# Mutating a minibinder against the BUD31 homolog

Target, the eukaryotic protein BUD31 homolog: MPRIRTARTRVPDGFDVLEETLEELNQRMRDAETESHDGKRKNEALWPIFRITHERSRYIFDMWQDRKISREVYDFCLREKHADAALIAKWKKQGYERLCCLQCIQTRDHNFGTTCICRVPKESLPEDRTVECTHCGCRGCSN

Starting minibinder, 64 residues: FIVADVLKDYLEEVIEKMKENVSPEFLRELKEARSLFKIALSEKGPKGWQAIVEAVTMKNYLLN

Predicted structure:
């Protein structure tokens, strides 16, 4: 007999609006969990986790901003980790509206030298320099 | 989840190698990151995945 749950998290009214899209994103994450490590670098194995977390968080945040979900549903999503609350907090700050992950703005010595290349605006890059985030593989998130 | 297990094992090796040679505060933070990977291995779905995101972020902050 499985454990009896005398108290459990109940989905708030209106959460069903999100369910189809969240299930698609969650399935992509489960697929990434089982993907072979053949020939991949260790950090590339982590790219889908960060990329899909960004997509899931962006979807929920955009639905909240577009008034398509209630505050109750939005807060539920943050509590249940459907969205990355710390990442969303950064998106509310100027210059970080499209930040791909918190790793890209970590610096050990306060200098930009440890900031990820994906934070450099494309107009500031040499000619047709290709940008690839070491943490999630994105092509730039400064704007 | 193979990535989380690999990274947990890596952190266990780092903790064992450094436990006598780092501040208690640094060691506590390393153990906290390891604890997040343990959550990732035991929790299914978004809670586990978010634990991985947080653990990797913390590991890189501490060890880079």

The site was largely helical, with a hydrophobic patch formed by target M29, L46, I49 and F50. Binder helix 3 laid W49, I52, V53 and V56 across it, joined by F1, V3 and L7 from the N-terminal loop and helix 1. The edges were polar: the start of helix 3 faced target E80, K81, H82 and D84, and its far end reached target Q103 and Q106. All structures and binding outcomes here were predicted computationally, not measured.

Each variant was built on, and compared with, the best design so far, called the reference.

## 1. K8I

K8I gave a predicted loss and was dropped. Neither lysine nor isoleucine at this helix 1 position made a persistent contact with the target, so the interface offered no explanation. A β-branched, hydrophobic side chain may simply have suited the binder's own helix less well.

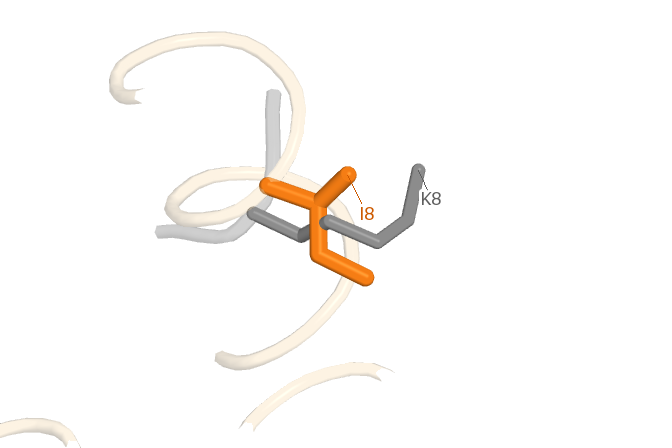
K8I, with the old side chain in gray and the new in orange; target residues, blue in other close-ups, are too distant to be drawn. Dashes in these pictures mark polar contacts in a single prediction; the text counts only contacts that most of the models share.

## 2. Y61R

Y61R made a better predicted binder and became the reference. Near the end of helix 3, tyrosine had rested against target Q106, whereas arginine only grazed Q106 and R108. Such light contacts did not account for the gain, although a flexible, hydrophilic side chain may suit this polar edge better than a ring.

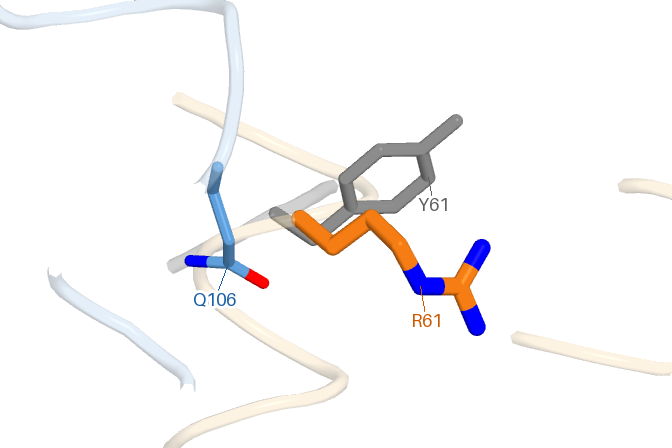
Y61R beside target Q106.

## 3. N64Y

N64Y was predicted to be damaging and was not kept. The binder's last residue lay against target D109 as either asparagine or tyrosine. The ring found no additional partner, so it perhaps added hydrophobic surface with nothing to bury it.

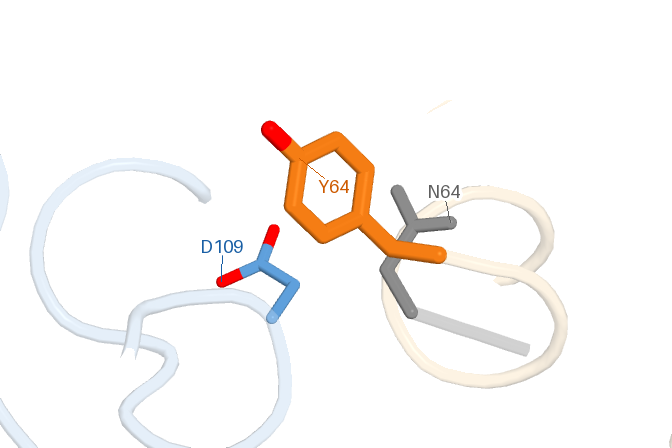
N64Y beside target D109.

## 4. Q50K

Q50K produced a poorer predicted binder, leaving the reference unchanged. Both side chains reached from helix 3 to target K81 and D84, but glutamine's hydrogen bond to D84 became a salt bridge, and binder V53 lost contact with target I49. The new positive charge also sat beside K81, whose repulsion may have outweighed the attraction to D84.

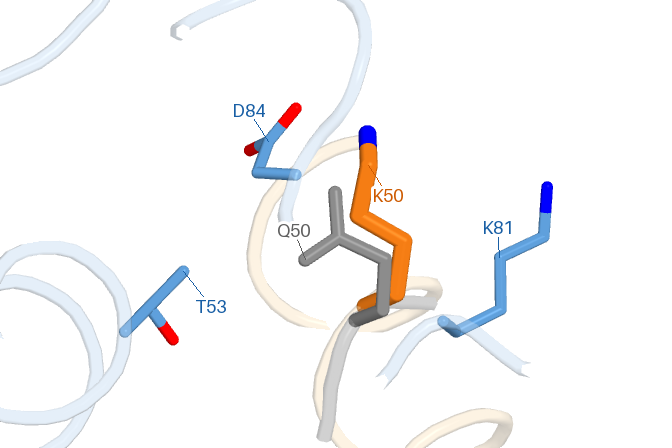
Q50K with target T53, K81 and D84.

## 5. K47V

K47V was predicted to be tolerated, with no real change, so lysine stayed. Early in helix 3, it had touched target E80 and K81 and formed a salt bridge with E80. Valine kept only the K81 contact, suggesting that the bridge contributed little, as is common for ion pairs open to water.

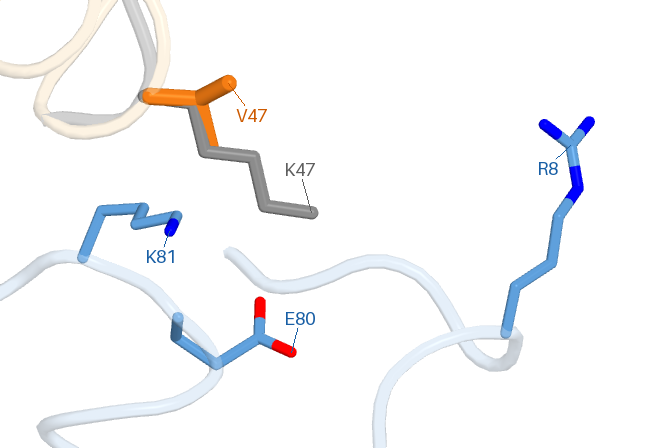
K47V with target R8, E80 and K81.

## 6. L62D

L62D caused a large predicted loss and was discarded. Leucine had only brushed target R108, and aspartate made no lasting contact at all. Farther away, binder F1 lost target M29, A32 and I49, while binder V6 gained target L46 and binder D9 formed a salt bridge with target K42. Aspartate is a poor helix former and opposes the helix dipole at a C-terminal end, so it may have unsettled helix 3 and shifted the pose.

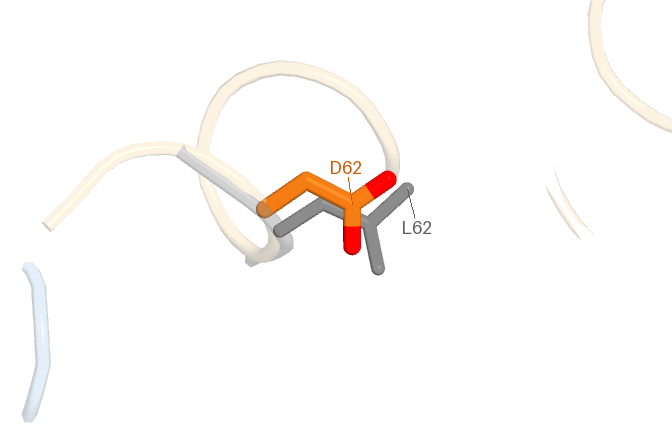
L62D, with no target residue near enough to be drawn.

## 7. W49I

With W49I the design was a much poorer predicted binder, and tryptophan was retained. Its indole had extended from helix 3 across target N26, M29, R30, E33 and I49, with a hydrogen bond to E33. Isoleucine reached only M29 and E33 and lacked that bond. Binder F1 also lost target A32, and binder V53 lost target I49. The tryptophan probably served as an anchor, combining a broad face with a donor that a small aliphatic side chain cannot supply.

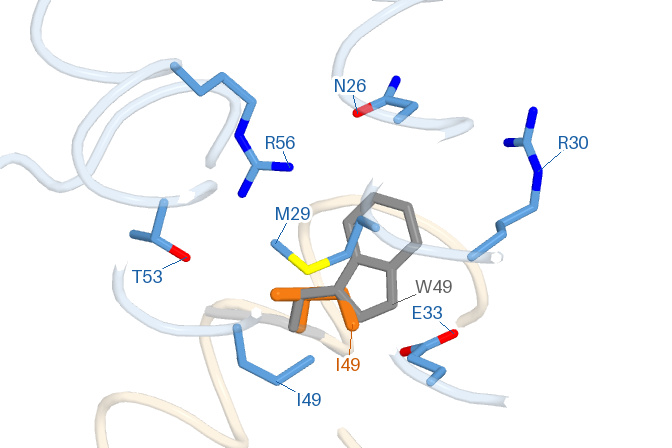
W49I among target N26, M29, R30, E33 and I49.

## 8. K47L

K47L left predicted binding essentially unchanged and was not adopted. Like valine, leucine gave up the salt bridge to target E80 and stayed against target K81. Positive charge again appeared dispensable here.

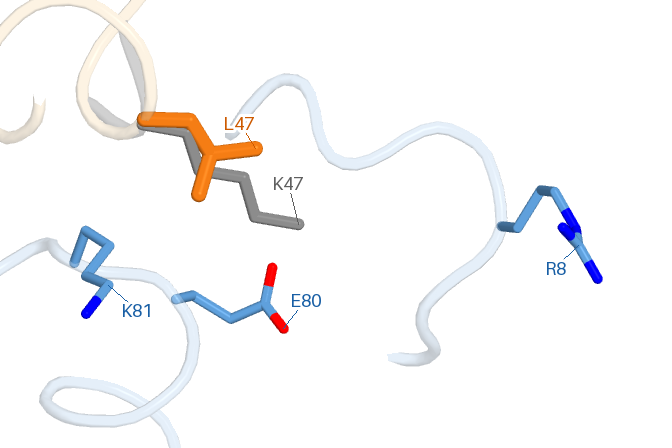
K47L with target R8, E80 and K81.

## 9. P46G

P46G brought a predicted loss and was set aside. Proline, at the start of helix 3, had leaned on target H82; glycine merely skimmed target R56 and K81. A new hydrogen bond from binder N64 to target D109 did not compensate. Removing the ring probably cost both contact surface and backbone rigidity.

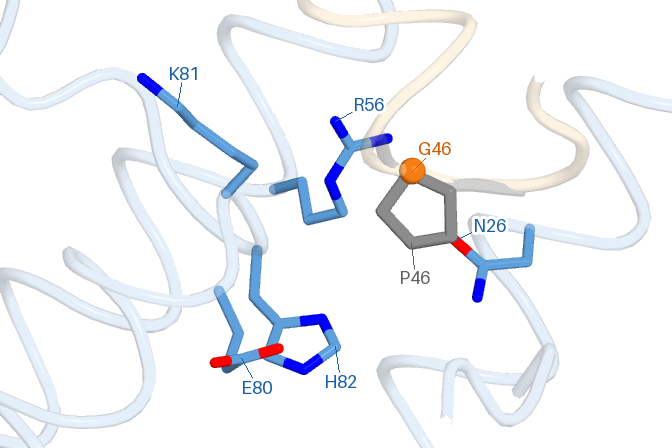
P46G with target N26, R56, E80, K81 and H82.

## 10. F1M

F1M gave a large predicted gain, making F1M/Y61R the reference. Phenylalanine had lain against target M29, A32, E33 and I49. Methionine sat elsewhere, against target H37 and K42, with a main-chain-to-main-chain hydrogen bond to H37 and another backbone hydrogen bond to D38. Binder I2 now met target T34, and binder V3 took over target E33 and I49. Binder V53 lost target I49, and K47 fitted less closely against target E80 while keeping its salt bridge.

The benefit plausibly came from resettling the whole N-terminus, which engaged a target loop while V3 covered part of the vacated surface.

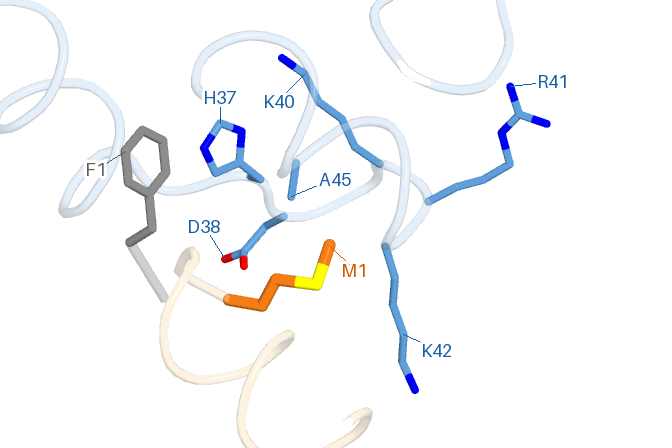
F1M, with the old binder laid onto the new pose, near target H37, D38, K40, R41, K42 and A45.

## 11. R61K

R61K was neutral for predicted binding, so arginine remained. Lysine lost the contact with target Q106 but preserved the reference's backbone hydrogen bond to target R108. Either long, basic side chain seemed adequate, and touching Q106 apparently mattered little.

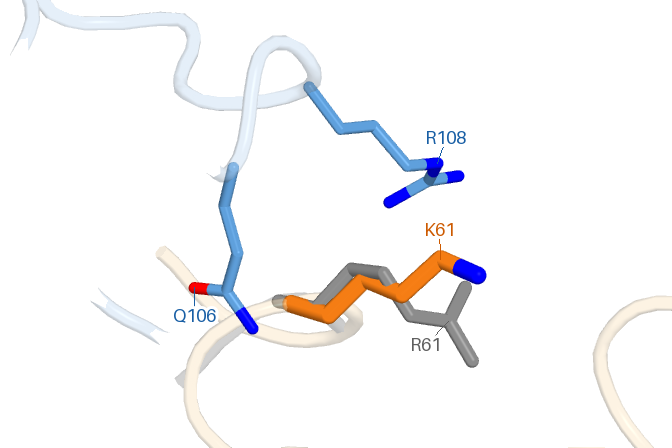
R61K with target Q106 and R108.

## 12. I2N

I2N was predicted to be tolerated but offered no advantage and was not carried forward. Isoleucine in the N-terminal loop had rested on target T34, while asparagine only grazed target E33, T34 and E35. Binder M1 lost its packing against target H37, and L62 its backbone hydrogen bond to target R108. These contacts seemed individually modest, and position 2 did not need to be hydrophobic.

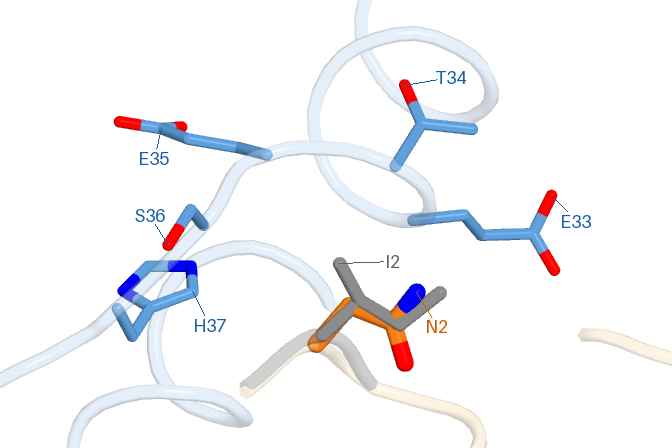
I2N alongside target E33, T34, E35, S36 and H37.

## 13. P46Y

P46Y yielded neither a predicted gain nor a loss, and proline stayed. Tyrosine kept proline's contacts with target K81 and H82, added target N26 and R56, and hydrogen-bonded to N26. Its neighbor K47, however, lost the salt bridge to target E80 and the contact with K81. There was room for a large ring, but the extra contacts brought no net benefit.

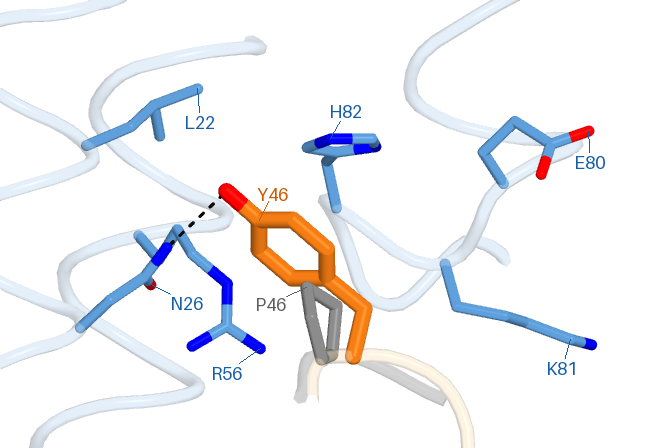
P46Y with target L22, N26, R56, E80, K81 and H82.

## 14. P46E

P46E was predicted to be damaging and was dropped. Glutamate left target K81, touched R56 and hydrogen-bonded to N26 and H82, while binder E54 gained a salt bridge to K81. Across the interface, binder M1 lost its hydrogen bonds to target H37 and D38 and its packing against H37. The loosened N-terminus may explain the result, as may the cost of partly burying a charge near target E80.

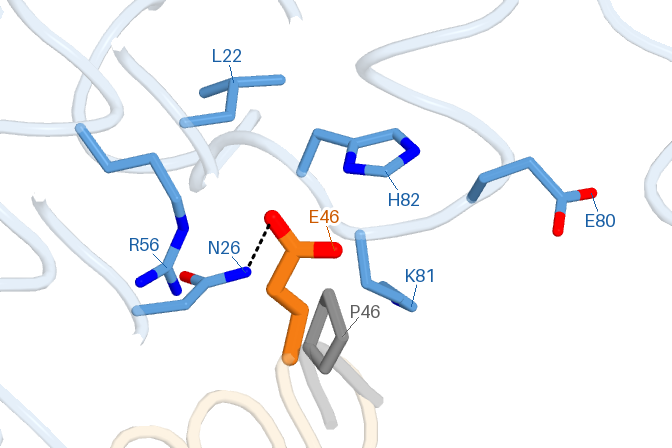
P46E with target L22, N26, R56, E80, K81 and H82.

## 15. P46V

P46V was an equivalent predicted binder, and the reference stood. Valine reproduced proline's contacts with target K81 and H82. Binder E54 gained a salt bridge to K81, and L62 lost its backbone hydrogen bond to target R108. Taken with glycine, tyrosine and glutamate, this suggested that the position needed an uncharged side chain with some bulk, though not proline specifically.

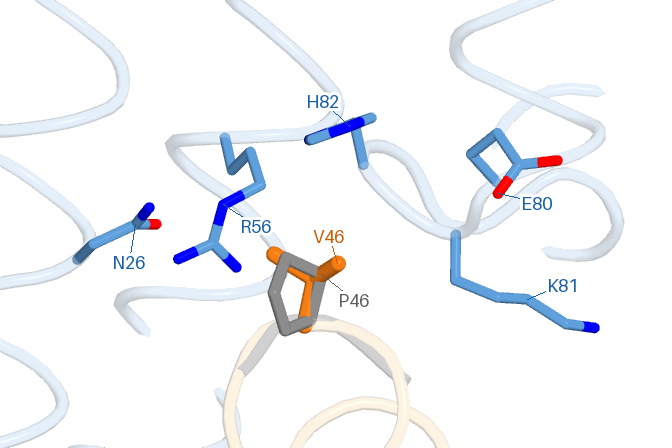
P46V with target N26, R56, E80, K81 and H82.

## 16. K47R

K47R made no appreciable difference to predicted binding and was not kept. Arginine preserved the salt bridge to target E80 and the contact with K81, and added a hydrogen bond to the backbone of target R79. As with valine and leucine, changing the polar contacts here seemed to count for little.

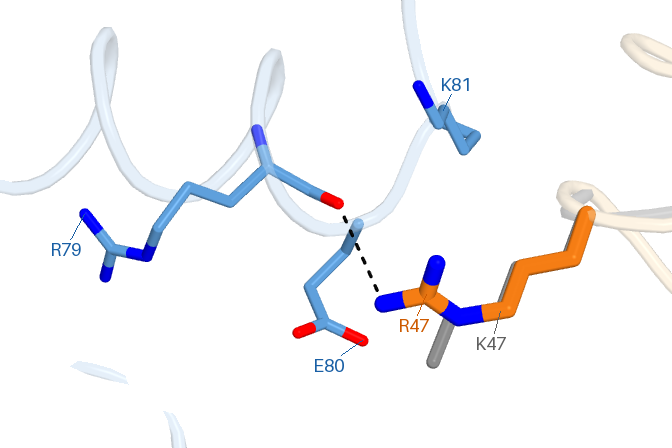
K47R with target R79, E80 and K81.

## The final design and what the target wants

The best design was F1M/Y61R, a far better predicted binder than the start, with a confidently modelled interface.

Final sequence: MIVADVLKDYLEEVIEKMKENVSPEFLRELKEARSLFKIALSEKGPKGWQAIVEAVTMKNRLLN

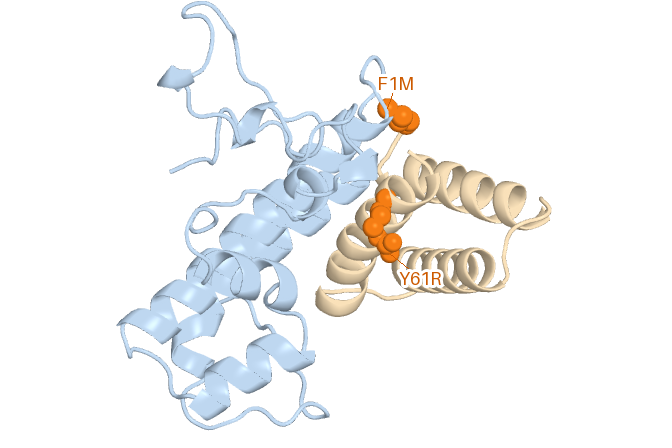
The final complex, with the target in pale blue, the binder in pale orange and the mutated side chains M1 and R61 as orange spheres.

The predictions favored a helix presenting hydrophobic side chains to the central patch. Binder W49 had the clearest support, with its broad ring over target M29 and its hydrogen bond to E33. Binder I52, V53 and V56 covered target L46, I49, F50 and T53, while V6, D9 and Y10 gathered around target K42, although none of these was mutated. At the N-terminus, methionine was strongly preferred to phenylalanine, in a pose with backbone hydrogen bonds to target H37 and D38.

At the polar edges, the predictions favored glutamine over lysine at binder position 50, arginine or lysine at 61, and proline, valine or tyrosine at 46. Positions 2 and 47 accepted every replacement tried. The changes most disfavored were isoleucine at 49 and aspartate at 62, followed by glycine or glutamate at 46, lysine at 50, isoleucine at 8 and tyrosine at 64. An added salt bridge or side-chain hydrogen bond at the rim was no guarantee of a predicted gain, and residues that hardly met the target could still matter.